Mutating an antibody Fv against a Helicobacter suis hydrogenase expression/formation protein

The surface covered by this antibody Fv lay across the strands and a neighbouring helix of the hydrogenase expression/formation protein from Helicobacter suis. The heavy chain rested on the strands, where aliphatic side chains sat among lysines, glutamates and a glutamine, while the light chain covered the helix and nearby charged residues. All structures and binding outcomes described here were predicted by computer, and none was measured.

Target sequence: MCLAIPSKVIALKDNVAILETMGVQREASLDLMEEEVKVGDFVLLHIGFVVSKIDTADALESLKLYAQMIANMGDDA

Starting Fv: VH: QVKLQQSGAEFVKAGASVKLSCKTSGYSFSLLVLHWVKQSPGQGLEWIGEIIIKFDETNYNQKFKGKATLTVDKSSSTAYMHLNSLTSEDSAVYYCTSMNLIPASWGQGTTVTVSS VL: DIELTQSPLSLPVSLGDQASISCTSSQSLVDDNGMNQLHWYLQKPGQSPKLLIYTVSYRASGVPDRFSGSGSGTDFTLKISRVEAADLGIYFCSQSLQLPYTFGGGTKLEIK

Structure prediction before any mutation:
Amino acid sequence: MCLAIPSKVIALKDNVAILETMGVQREASLDLMEEEVKVGDFVLLHIGFVVSKIDTADALESLKLYAQMIANMGDDA
Amino acid sequence: QVKLQQSGAEFVKAGASVKLSCKTSGYSFSLLVLHWVKQSPGQGLEWIGEIIIKFDETNYNQKFKGKATLTVDKSSSTAYMHLNSLTSEDSAVYYCTSMNLIPASWGQGTTVTVSS
Amino acid sequence: DIELTQSPLSLPVSLGDQASISCTSSQSLVDDNGMNQLHWYLQKPGQSPKLLIYTVSYRASGVPDRFSGSGSGTDFTLKISRVEAADLGIYFCSQSLQLPYTFGGGTKLEIK
């Protein structure tokens, strides 16, 4: 499964980011990033590190899909 | 996810100060960004500011600089807002909120009533 | 500061009606990623505001699909296809493009 769930950057200082994914916050390092990361960007995580920025529209659509899949799991018979 | 429990109503005289509290329950208090919002009758909602707890950083709406001070006590997982030099224009309901999250959590609000 | 102007201020309806609420921003709400940072909240009587729609058109969890948001740039609309009693309250738009975050003046949805 190559589908990583996007994380939203909610705060930054130096090389540390606070990220949020579907209501869960976590901390990650920006040390592997070559491009600037800003609050509000969506990123992918790998074991404590931000590894890429992703397109915001794609991230929001992915999160919408994941939310729908979770809701439908409660309805399966 | 995070639950925000605010302190009770405040009835104070003009010129006094008040300190409102917002106790969080849930995990990772240090990873929260908490916001404060004022709701006045007829003026709607105004963003007062935010505190980024891990970085101990605050951002204030210019309108509330000098009026409001945001702090936290990490040992009790509680955020505070201090309002000084109260006037009748400070009479409002004050909310703490994680409004940048989805889903956002809002406290139940604290009513401050300032009498002359 | 970014000003948000809502209309109407009061919207009397009968249950089952369509409702439409406008929010106009003093400047574009498009961010560096091409997304409009405009959100809608509902405050029911006696309750705190609750997020209804974020980023123009994305419904928050548990929000029924009779709520829809649209718009771009400076002009945004919230529509309710069939108003139910649970929808009554005050609707606020808000922007998170830049600090300070700001809110519209509110639209009260009420029974006529």

Binder residues carry the prefix H: for the heavy chain or L: for the light chain, and target residues have no prefix. Numbering is sequential along each chain. Each mutant was compared with the parent, meaning the best design up to that point.

1. H:L31N changed a CDR-H1 leucine that lay against the target's Gln25 and Arg26. Predicted binding was reduced. The mutant could not be placed reliably, so its contacts were unknown, but in this parent the leucine may have helped by covering the carbon stems of those polar side chains.

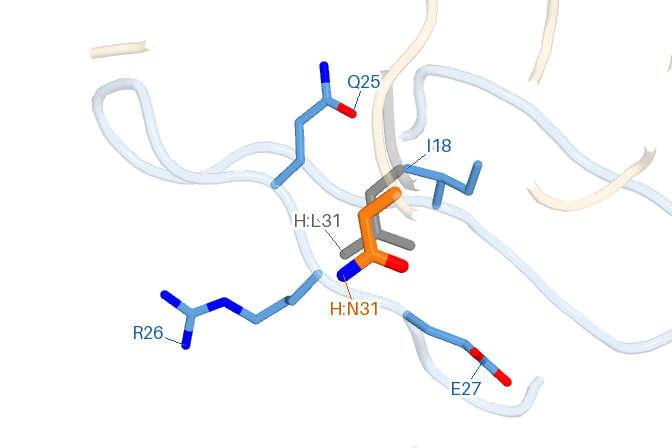
H:L31N is shown near Gln25 and Arg26, with the old side chain gray, the new one orange and target residues blue. Only one of the repeated predictions is pictured each time, with dashes for its possible hydrogen bonds; the discussion ignores those that don't recur across predictions.

2. H:N100T altered a CDR-H3 asparagine that only grazed Lys8. Predicted binding was essentially unchanged, and the parent was kept. The threonine packed against Glu20, H:Leu32 reached Gln25 and H:Val33 reached Ile10, but H:Leu101 left Glu20. The gains and the loss may have roughly cancelled.

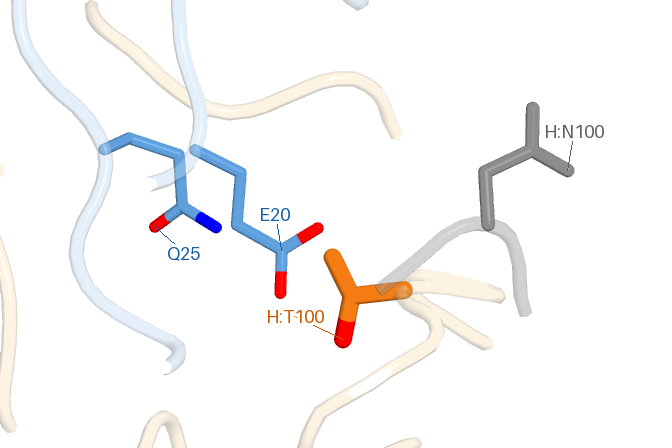
H:N100T is shown with the target's Glu20 and Gln25.

3. L:N33Y put an aromatic ring in place of a CDR-L1 asparagine that hydrogen-bonded to Asp41 and Thr56. The mutation was predicted to destabilize the complex severely. No dependable binding geometry emerged; a tyrosine was probably too long to reproduce the bonds of the compact amide.

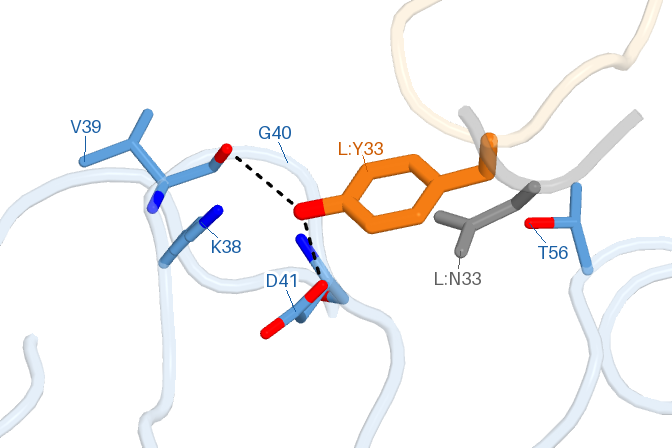
L:N33Y is shown with the target's Lys38, Asp41 and Thr56.

4. L:T55M lengthened a CDR-L2 side chain that rested on Leu60 in the target's helix. The predicted effect was neutral, and the mutation was not retained. Methionine rested on the same leucine, its extra reach apparently finding nothing more to hold.

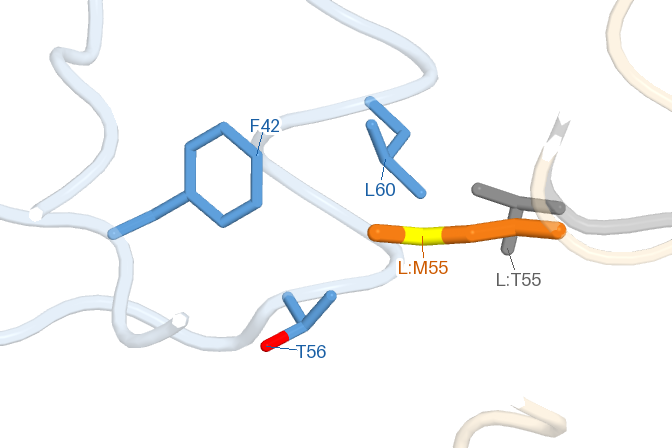
L:T55M is shown with the target's Phe42, Thr56 and Leu60.

5. L:N33D/L:M35Y/L:Y58I changed the light chain's face. L:Asn33 had bonded to Asp41 and Thr56, L:Met35 had covered Thr56 and Ala57, and L:Tyr58 in CDR-L2 had lain along Leu60, Glu61 and Lys64, hydrogen-bonding to Glu61. Predicted affinity was much lower, with no reliable pose. An aspartate beside Asp41 could have been repelled, and isoleucine lacked the tyrosine hydroxyl, but neither effect was isolated.

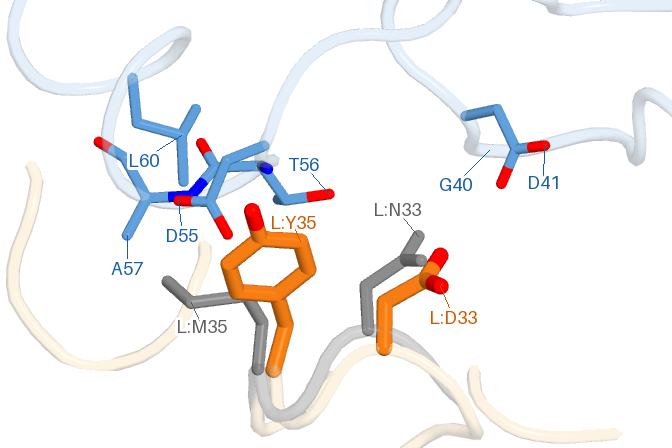
L:M35Y and L:N33D are overlaid on the parent's pose near Asp41, Thr56 and Ala57.

6. H:V33W/H:I102K/L:N33A replaced a CDR-H1 valine that brushed Ile10 and Ala11, a CDR-H3 isoleucine whose backbone bonded to that of Gly23, and the asparagine bound to Asp41 and Thr56. The combination was predicted to weaken binding greatly, and its placement was uncertain. The bulk of tryptophan, the added charge or the missing amide could each have contributed.

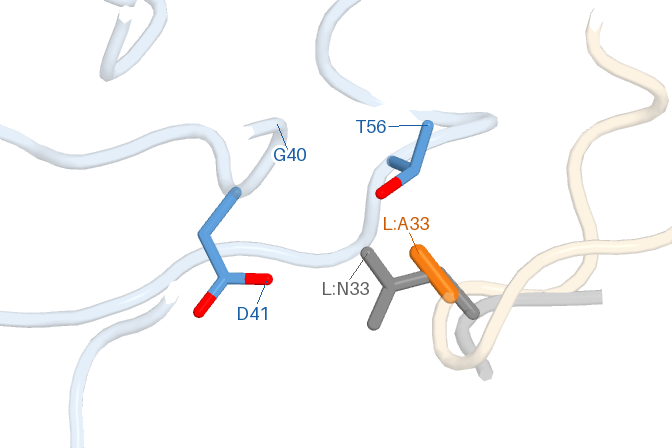
L:N33A is overlaid on the parent's pose near Gly40, Asp41 and Thr56.

7. H:T58I/H:M99I/L:M35Y changed residues in CDR-H2 and CDR-H3 that had no lasting target contact, along with the CDR-L1 methionine on Thr56 and Ala57. Predicted affinity stayed about level, so the parent remained. The isoleucines did not engage the target, whereas L:Tyr35 kept the methionine's packing, extended it to Asp55, and hydrogen-bonded to Asp55 and the Ala57 backbone. H:Tyr27 also bonded to the Gln25 backbone, and L:Tyr54 met Leu60. Losing the salt bridge from H:Glu57 to Lys13 and the bond from L:Asn33 to Thr56 may have offset these gains.

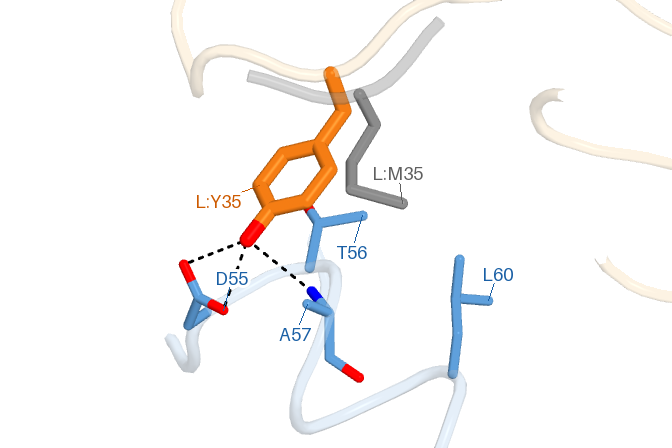
L:M35Y is shown with the target's Asp55, Thr56 and Ala57.

8. H:F55I/H:L101T/L:M35L altered hydrophobic residues in both chains. H:Phe55 in CDR-H2 had spread over Ala11, Leu12, Lys13, Val16 and Ile18; H:Leu101 in CDR-H3 had touched Ile10, Glu20 and Gln25; and L:Met35 had sat on Thr56 and Ala57. The predicted effect was strongly negative. Without a trustworthy structure, a plausible reading was that the smaller heavy-chain residues covered the strands' nonpolar patch poorly.

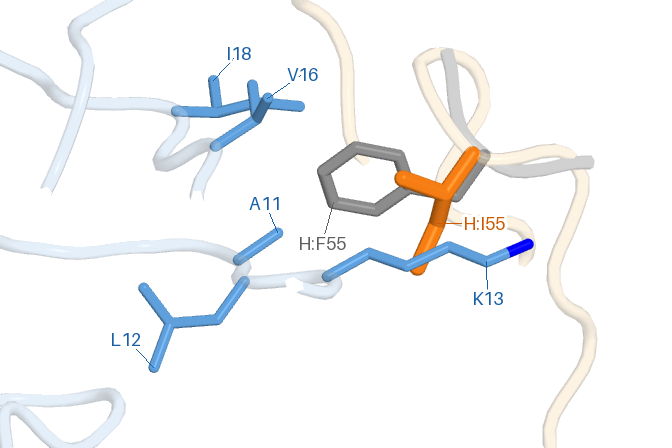
H:F55I is overlaid on the parent's pose near Ala11, Leu12, Lys13, Val16 and Ile18.

9. H:F55D/L:D32E/L:Y58P replaced the same phenylalanine, a CDR-L1 aspartate salt-bridged to Lys38, and the tyrosine on Leu60, Glu61 and Lys64. Predicted binding was sharply reduced, and no convincing pose was found. A carboxylate on a nonpolar patch is usually costly and proline can distort a loop, although the individual effects could not be separated here.

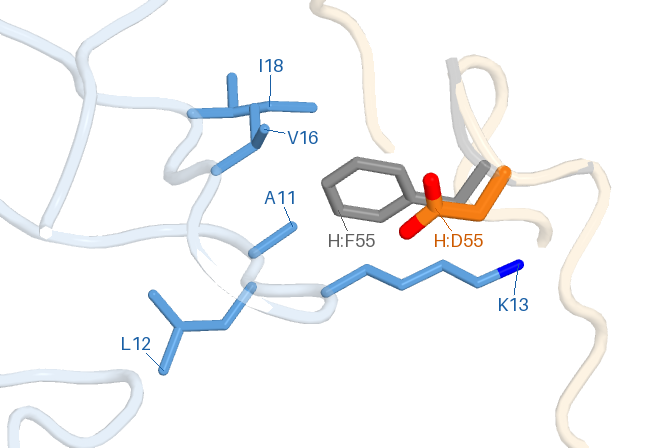
H:F55D is overlaid on the parent's pose near Ala11, Lys13, Val16 and Ile18.

10. L:N33K placed a positive charge where the asparagine had bonded to Asp41 and Thr56. Predicted affinity was lower. Lysine might in principle have paired with Asp41, but no reliable structure supported that. As with tyrosine, a longer side chain seemed a poor substitute for the short amide.

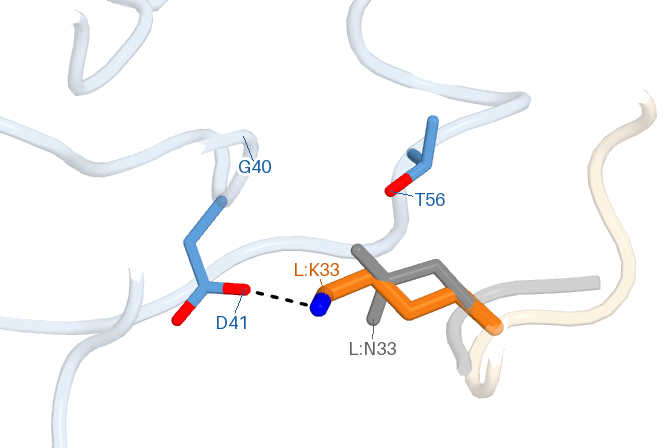
L:N33K is shown with the target's Gly40, Asp41 and Thr56.

11. H:P103Y replaced a CDR-H3 proline that made only glancing contact with Gly23. The mutation was predicted to strengthen binding greatly, and this mutant became the parent. H:Tyr103 lay against Met22 and Gly23 and formed a backbone hydrogen bond to Glu20. Next door, H:Ile102 settled onto Lys8 and Phe42, and H:Val33 gained packing on Ile10. Proline has no backbone NH to donate and restricts the chain's shape, so replacing it probably let the loop seat more closely while the ring added surface.

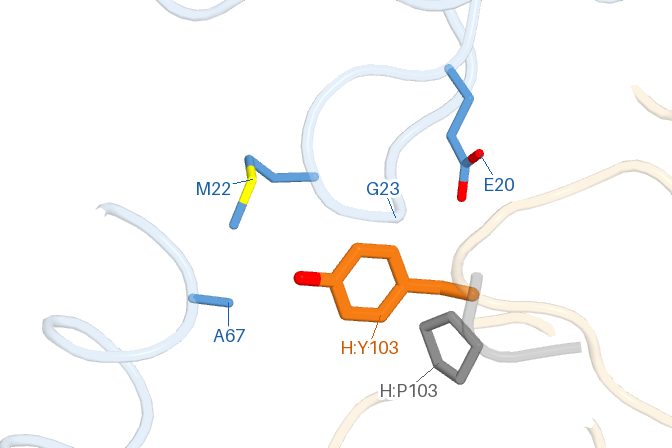
H:P103Y is shown with the target's Glu20, Met22 and Gly23.

12. H:L32I/H:L101P/L:N33V changed a CDR-H1 leucine that skimmed Gln25, the CDR-H3 leucine on Ile10 and Glu20, and the asparagine bonded to Asp41 and Thr56. The set was predicted to destabilize the complex greatly, and its contacts could not be assigned. Valine had no side-chain hydrogen bonds to offer, and proline may have bent CDR-H3 out of position.

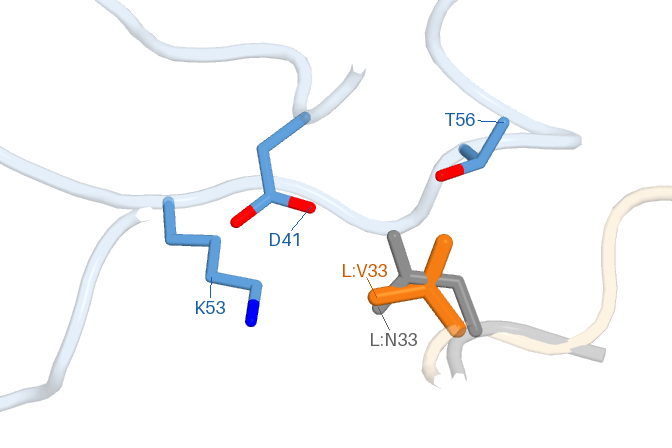
L:N33V is overlaid on the parent's pose near Asp41, Lys53 and Thr56.

13. H:L31F/H:L32N/L:Y58S replaced the leucine on Gln25 and Arg26, its neighbour at the edge of Gln25, and the tyrosine that covered Leu60 and Glu61 and bonded to the latter. The predicted effect was negative. H:Phe31 kept the old contacts and added Glu27, H:Asn32 stayed marginal, and H:Leu101 reached Gln25, but L:Ser58 scarcely met Leu60 and lost Glu61. The lost contact with the helix was the likeliest cost, though it was not tested alone.

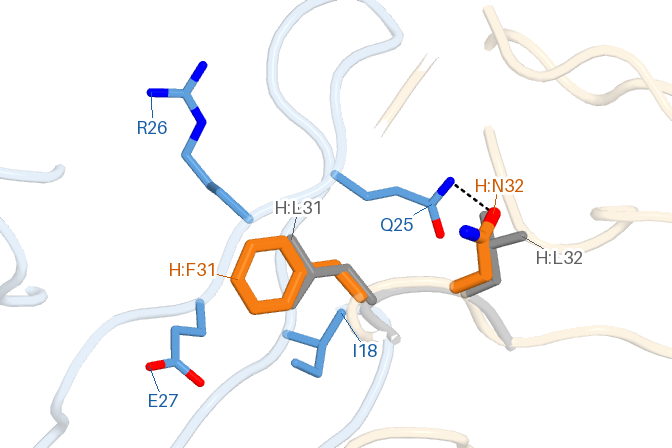
H:L31F and H:L32N are shown with the target's Gln25, Arg26 and Glu27.

14. H:I102T put a smaller, polar residue where isoleucine packed against Lys8 and Phe42 and bonded through its backbone to Glu20. It was predicted to weaken binding. Threonine kept the backbone bond and added a side-chain bond to Glu20, but gave up the packing. A new hydrogen bond must pay for displacing water, and this one apparently did not make up for the lost nonpolar contact.

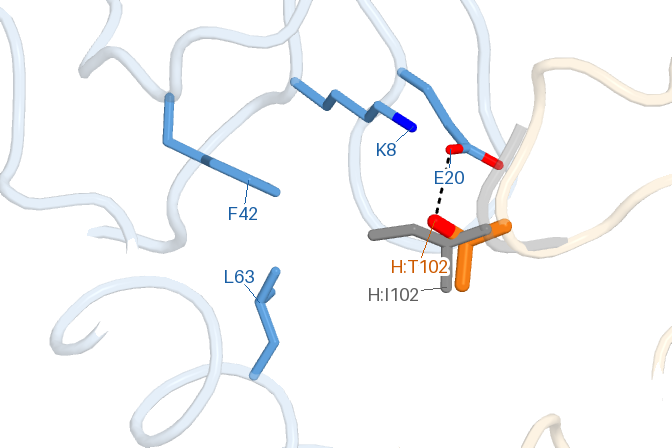
H:I102T is shown with the target's Lys8, Glu20 and Phe42.

15. H:Y27S/H:L31N/H:K54L changed a CDR-H1 tyrosine on Val24 and Gln25, the leucine on Gln25 and Arg26, and a CDR-H2 lysine that lay against Glu27 and formed a salt bridge with it. Predicted binding was improved, and all three mutations passed into the new parent. H:Ser27 hardly touched Gln25, H:Asn31 kept the leucine's partners, and H:Leu54 packed against Ile18 and Glu27. H:Leu101 gained packing on Gln25 and L:Asn33 on Thr56, while H:Glu57 lost its salt bridge to Lys13. Covering Ile18 may have been worth more than the ion pairs, but no single mutation could be credited. H:L31N had been unfavorable alone, so either its effect depended on context or its companions outweighed it.

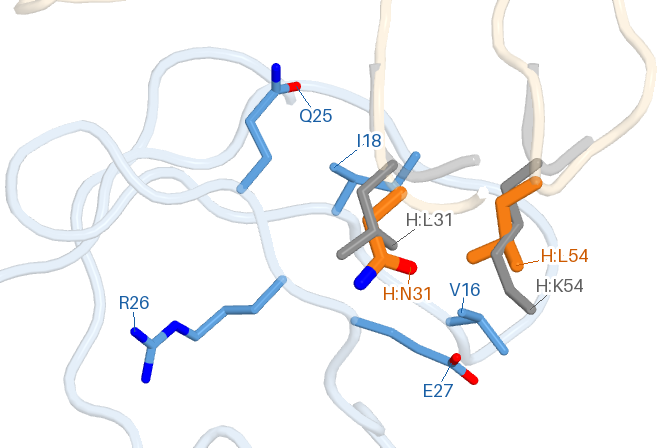
H:L31N and H:K54L are shown with the target's Ile18, Gln25, Arg26 and Glu27.

16. H:Y103P restored proline where the tyrosine covered Met22 and Gly23 and made a backbone bond to Glu20. Predicted affinity was far lower. Proline merely brushed Gly23, and H:Ile102 lost its own backbone bond to Glu20 and its contact with Phe42. A new bond from H:Ser27 to Gln25 did not compensate. The reversal supported the idea that this position governed how the neighbouring part of CDR-H3 sat.

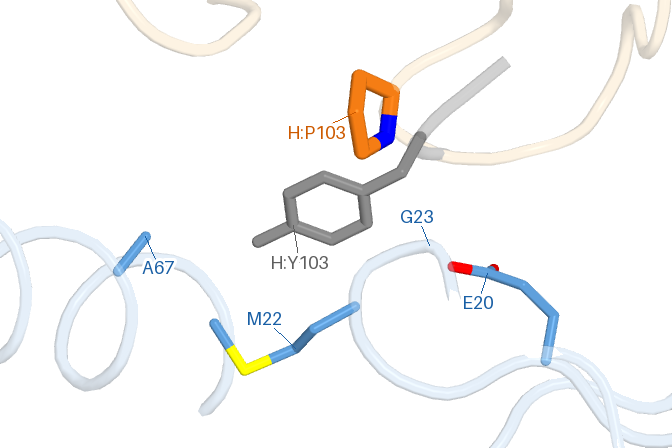
H:Y103P is shown with the target's Glu20, Met22 and Gly23.

17. H:V33P changed a CDR-H1 valine that by now packed against Ile10 and Ile18 and made a backbone hydrogen bond to Gln25. Predicted binding was reduced. Proline kept only the Ile10 contact, although H:Ser27 gained a bond to Gln25. The missing backbone NH and the poorer coverage of Ile18 were the probable causes.

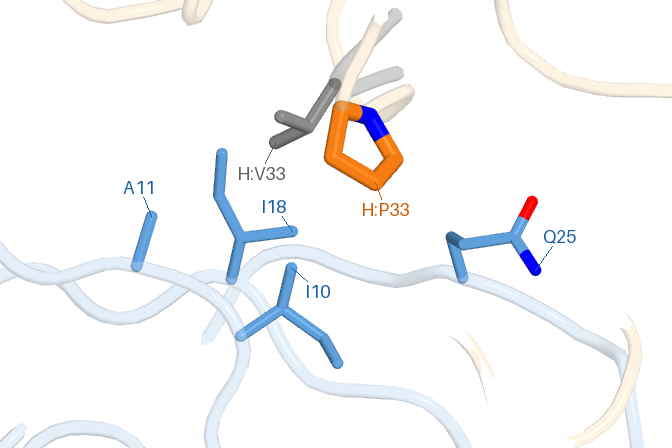
H:V33P is shown with the target's Ile10, Ile18 and Gln25.

18. H:I102Y enlarged the residue that lay on Lys8 and Phe42 with its backbone bonded to Glu20. The mutation was predicted to destabilize the complex. Tyrosine contacted Met22 instead, and H:Leu101 left Ile10 and Gln25 to take over the Lys8 packing and the backbone bond to Glu20. H:Asn100 lost its backbone bond to Lys8, while H:Glu57 regained its salt bridge with Lys13. The ring seemingly did not fit the isoleucine's site and shifted the loop.

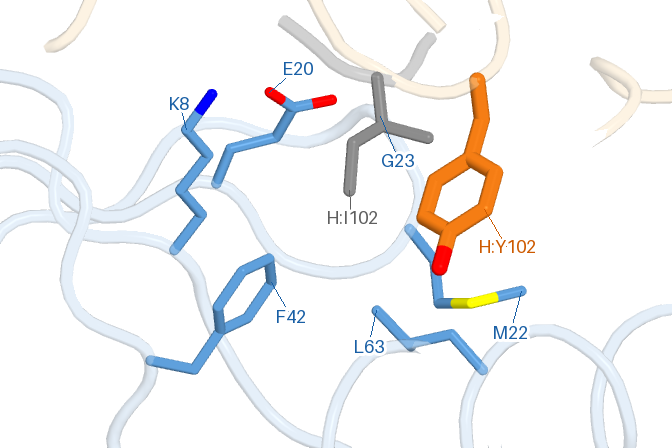
H:I102Y is shown with the target's Lys8, Glu20, Met22 and Phe42.

The best design overall was mutant 15, which carried H:Y27S/H:L31N/H:K54L/H:P103Y and an unchanged light chain. Its predicted affinity was much higher than that of the starting Fv, and its interface was modelled with confidence.

Final Fv: VH: QVKLQQSGAEFVKAGASVKLSCKTSGSSFSNLVLHWVKQSPGQGLEWIGEIIILFDETNYNQKFKGKATLTVDKSSSTAYMHLNSLTSEDSAVYYCTSMNLIYASWGQGTTVTVSS VL: DIELTQSPLSLPVSLGDQASISCTSSQSLVDDNGMNQLHWYLQKPGQSPKLLIYTVSYRASGVPDRFSGSGSGTDFTLKISRVEAADLGIYFCSQSLQLPYTFGGGTKLEIK

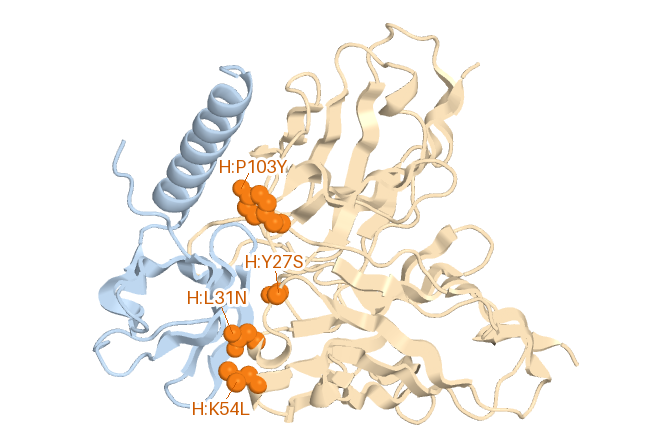
The final complex is shown with the target pale blue, the binder pale orange and the side chains that differ from the start as orange spheres.

The predictions favored, above all, a CDR-H3 whose backbone could hydrogen-bond to Glu20. The clearest gain came from H:Tyr103 in place of proline, beside Met22 and Gly23. H:Ile102 suited Lys8 and Phe42 better than either a small polar residue or a large aromatic one. Across the strands, the favored design covered Ile10, Ala11, Val16 and Ile18 with the nonpolar H:Val33, H:Ile52, H:Leu54, H:Phe55 and H:Leu101, although of these positions only H:Val33 was mutated alone.

On the light chain, the predictions favored the short amide of L:Asn33 at Asp41 and Thr56, since every mutant that replaced it fared worse. With less direct evidence, they also favored keeping L:Tyr58 on Leu60 and Glu61 and the acidic L:Asp32 at Lys38, while larger residues at L:Met35 and L:Thr55 could be tolerated without benefit. The changes to avoid, by these predictions, were proline where the backbone bonded to the target, smaller or charged residues on the nonpolar patch, and hydrogen bonds gained at the expense of existing packing.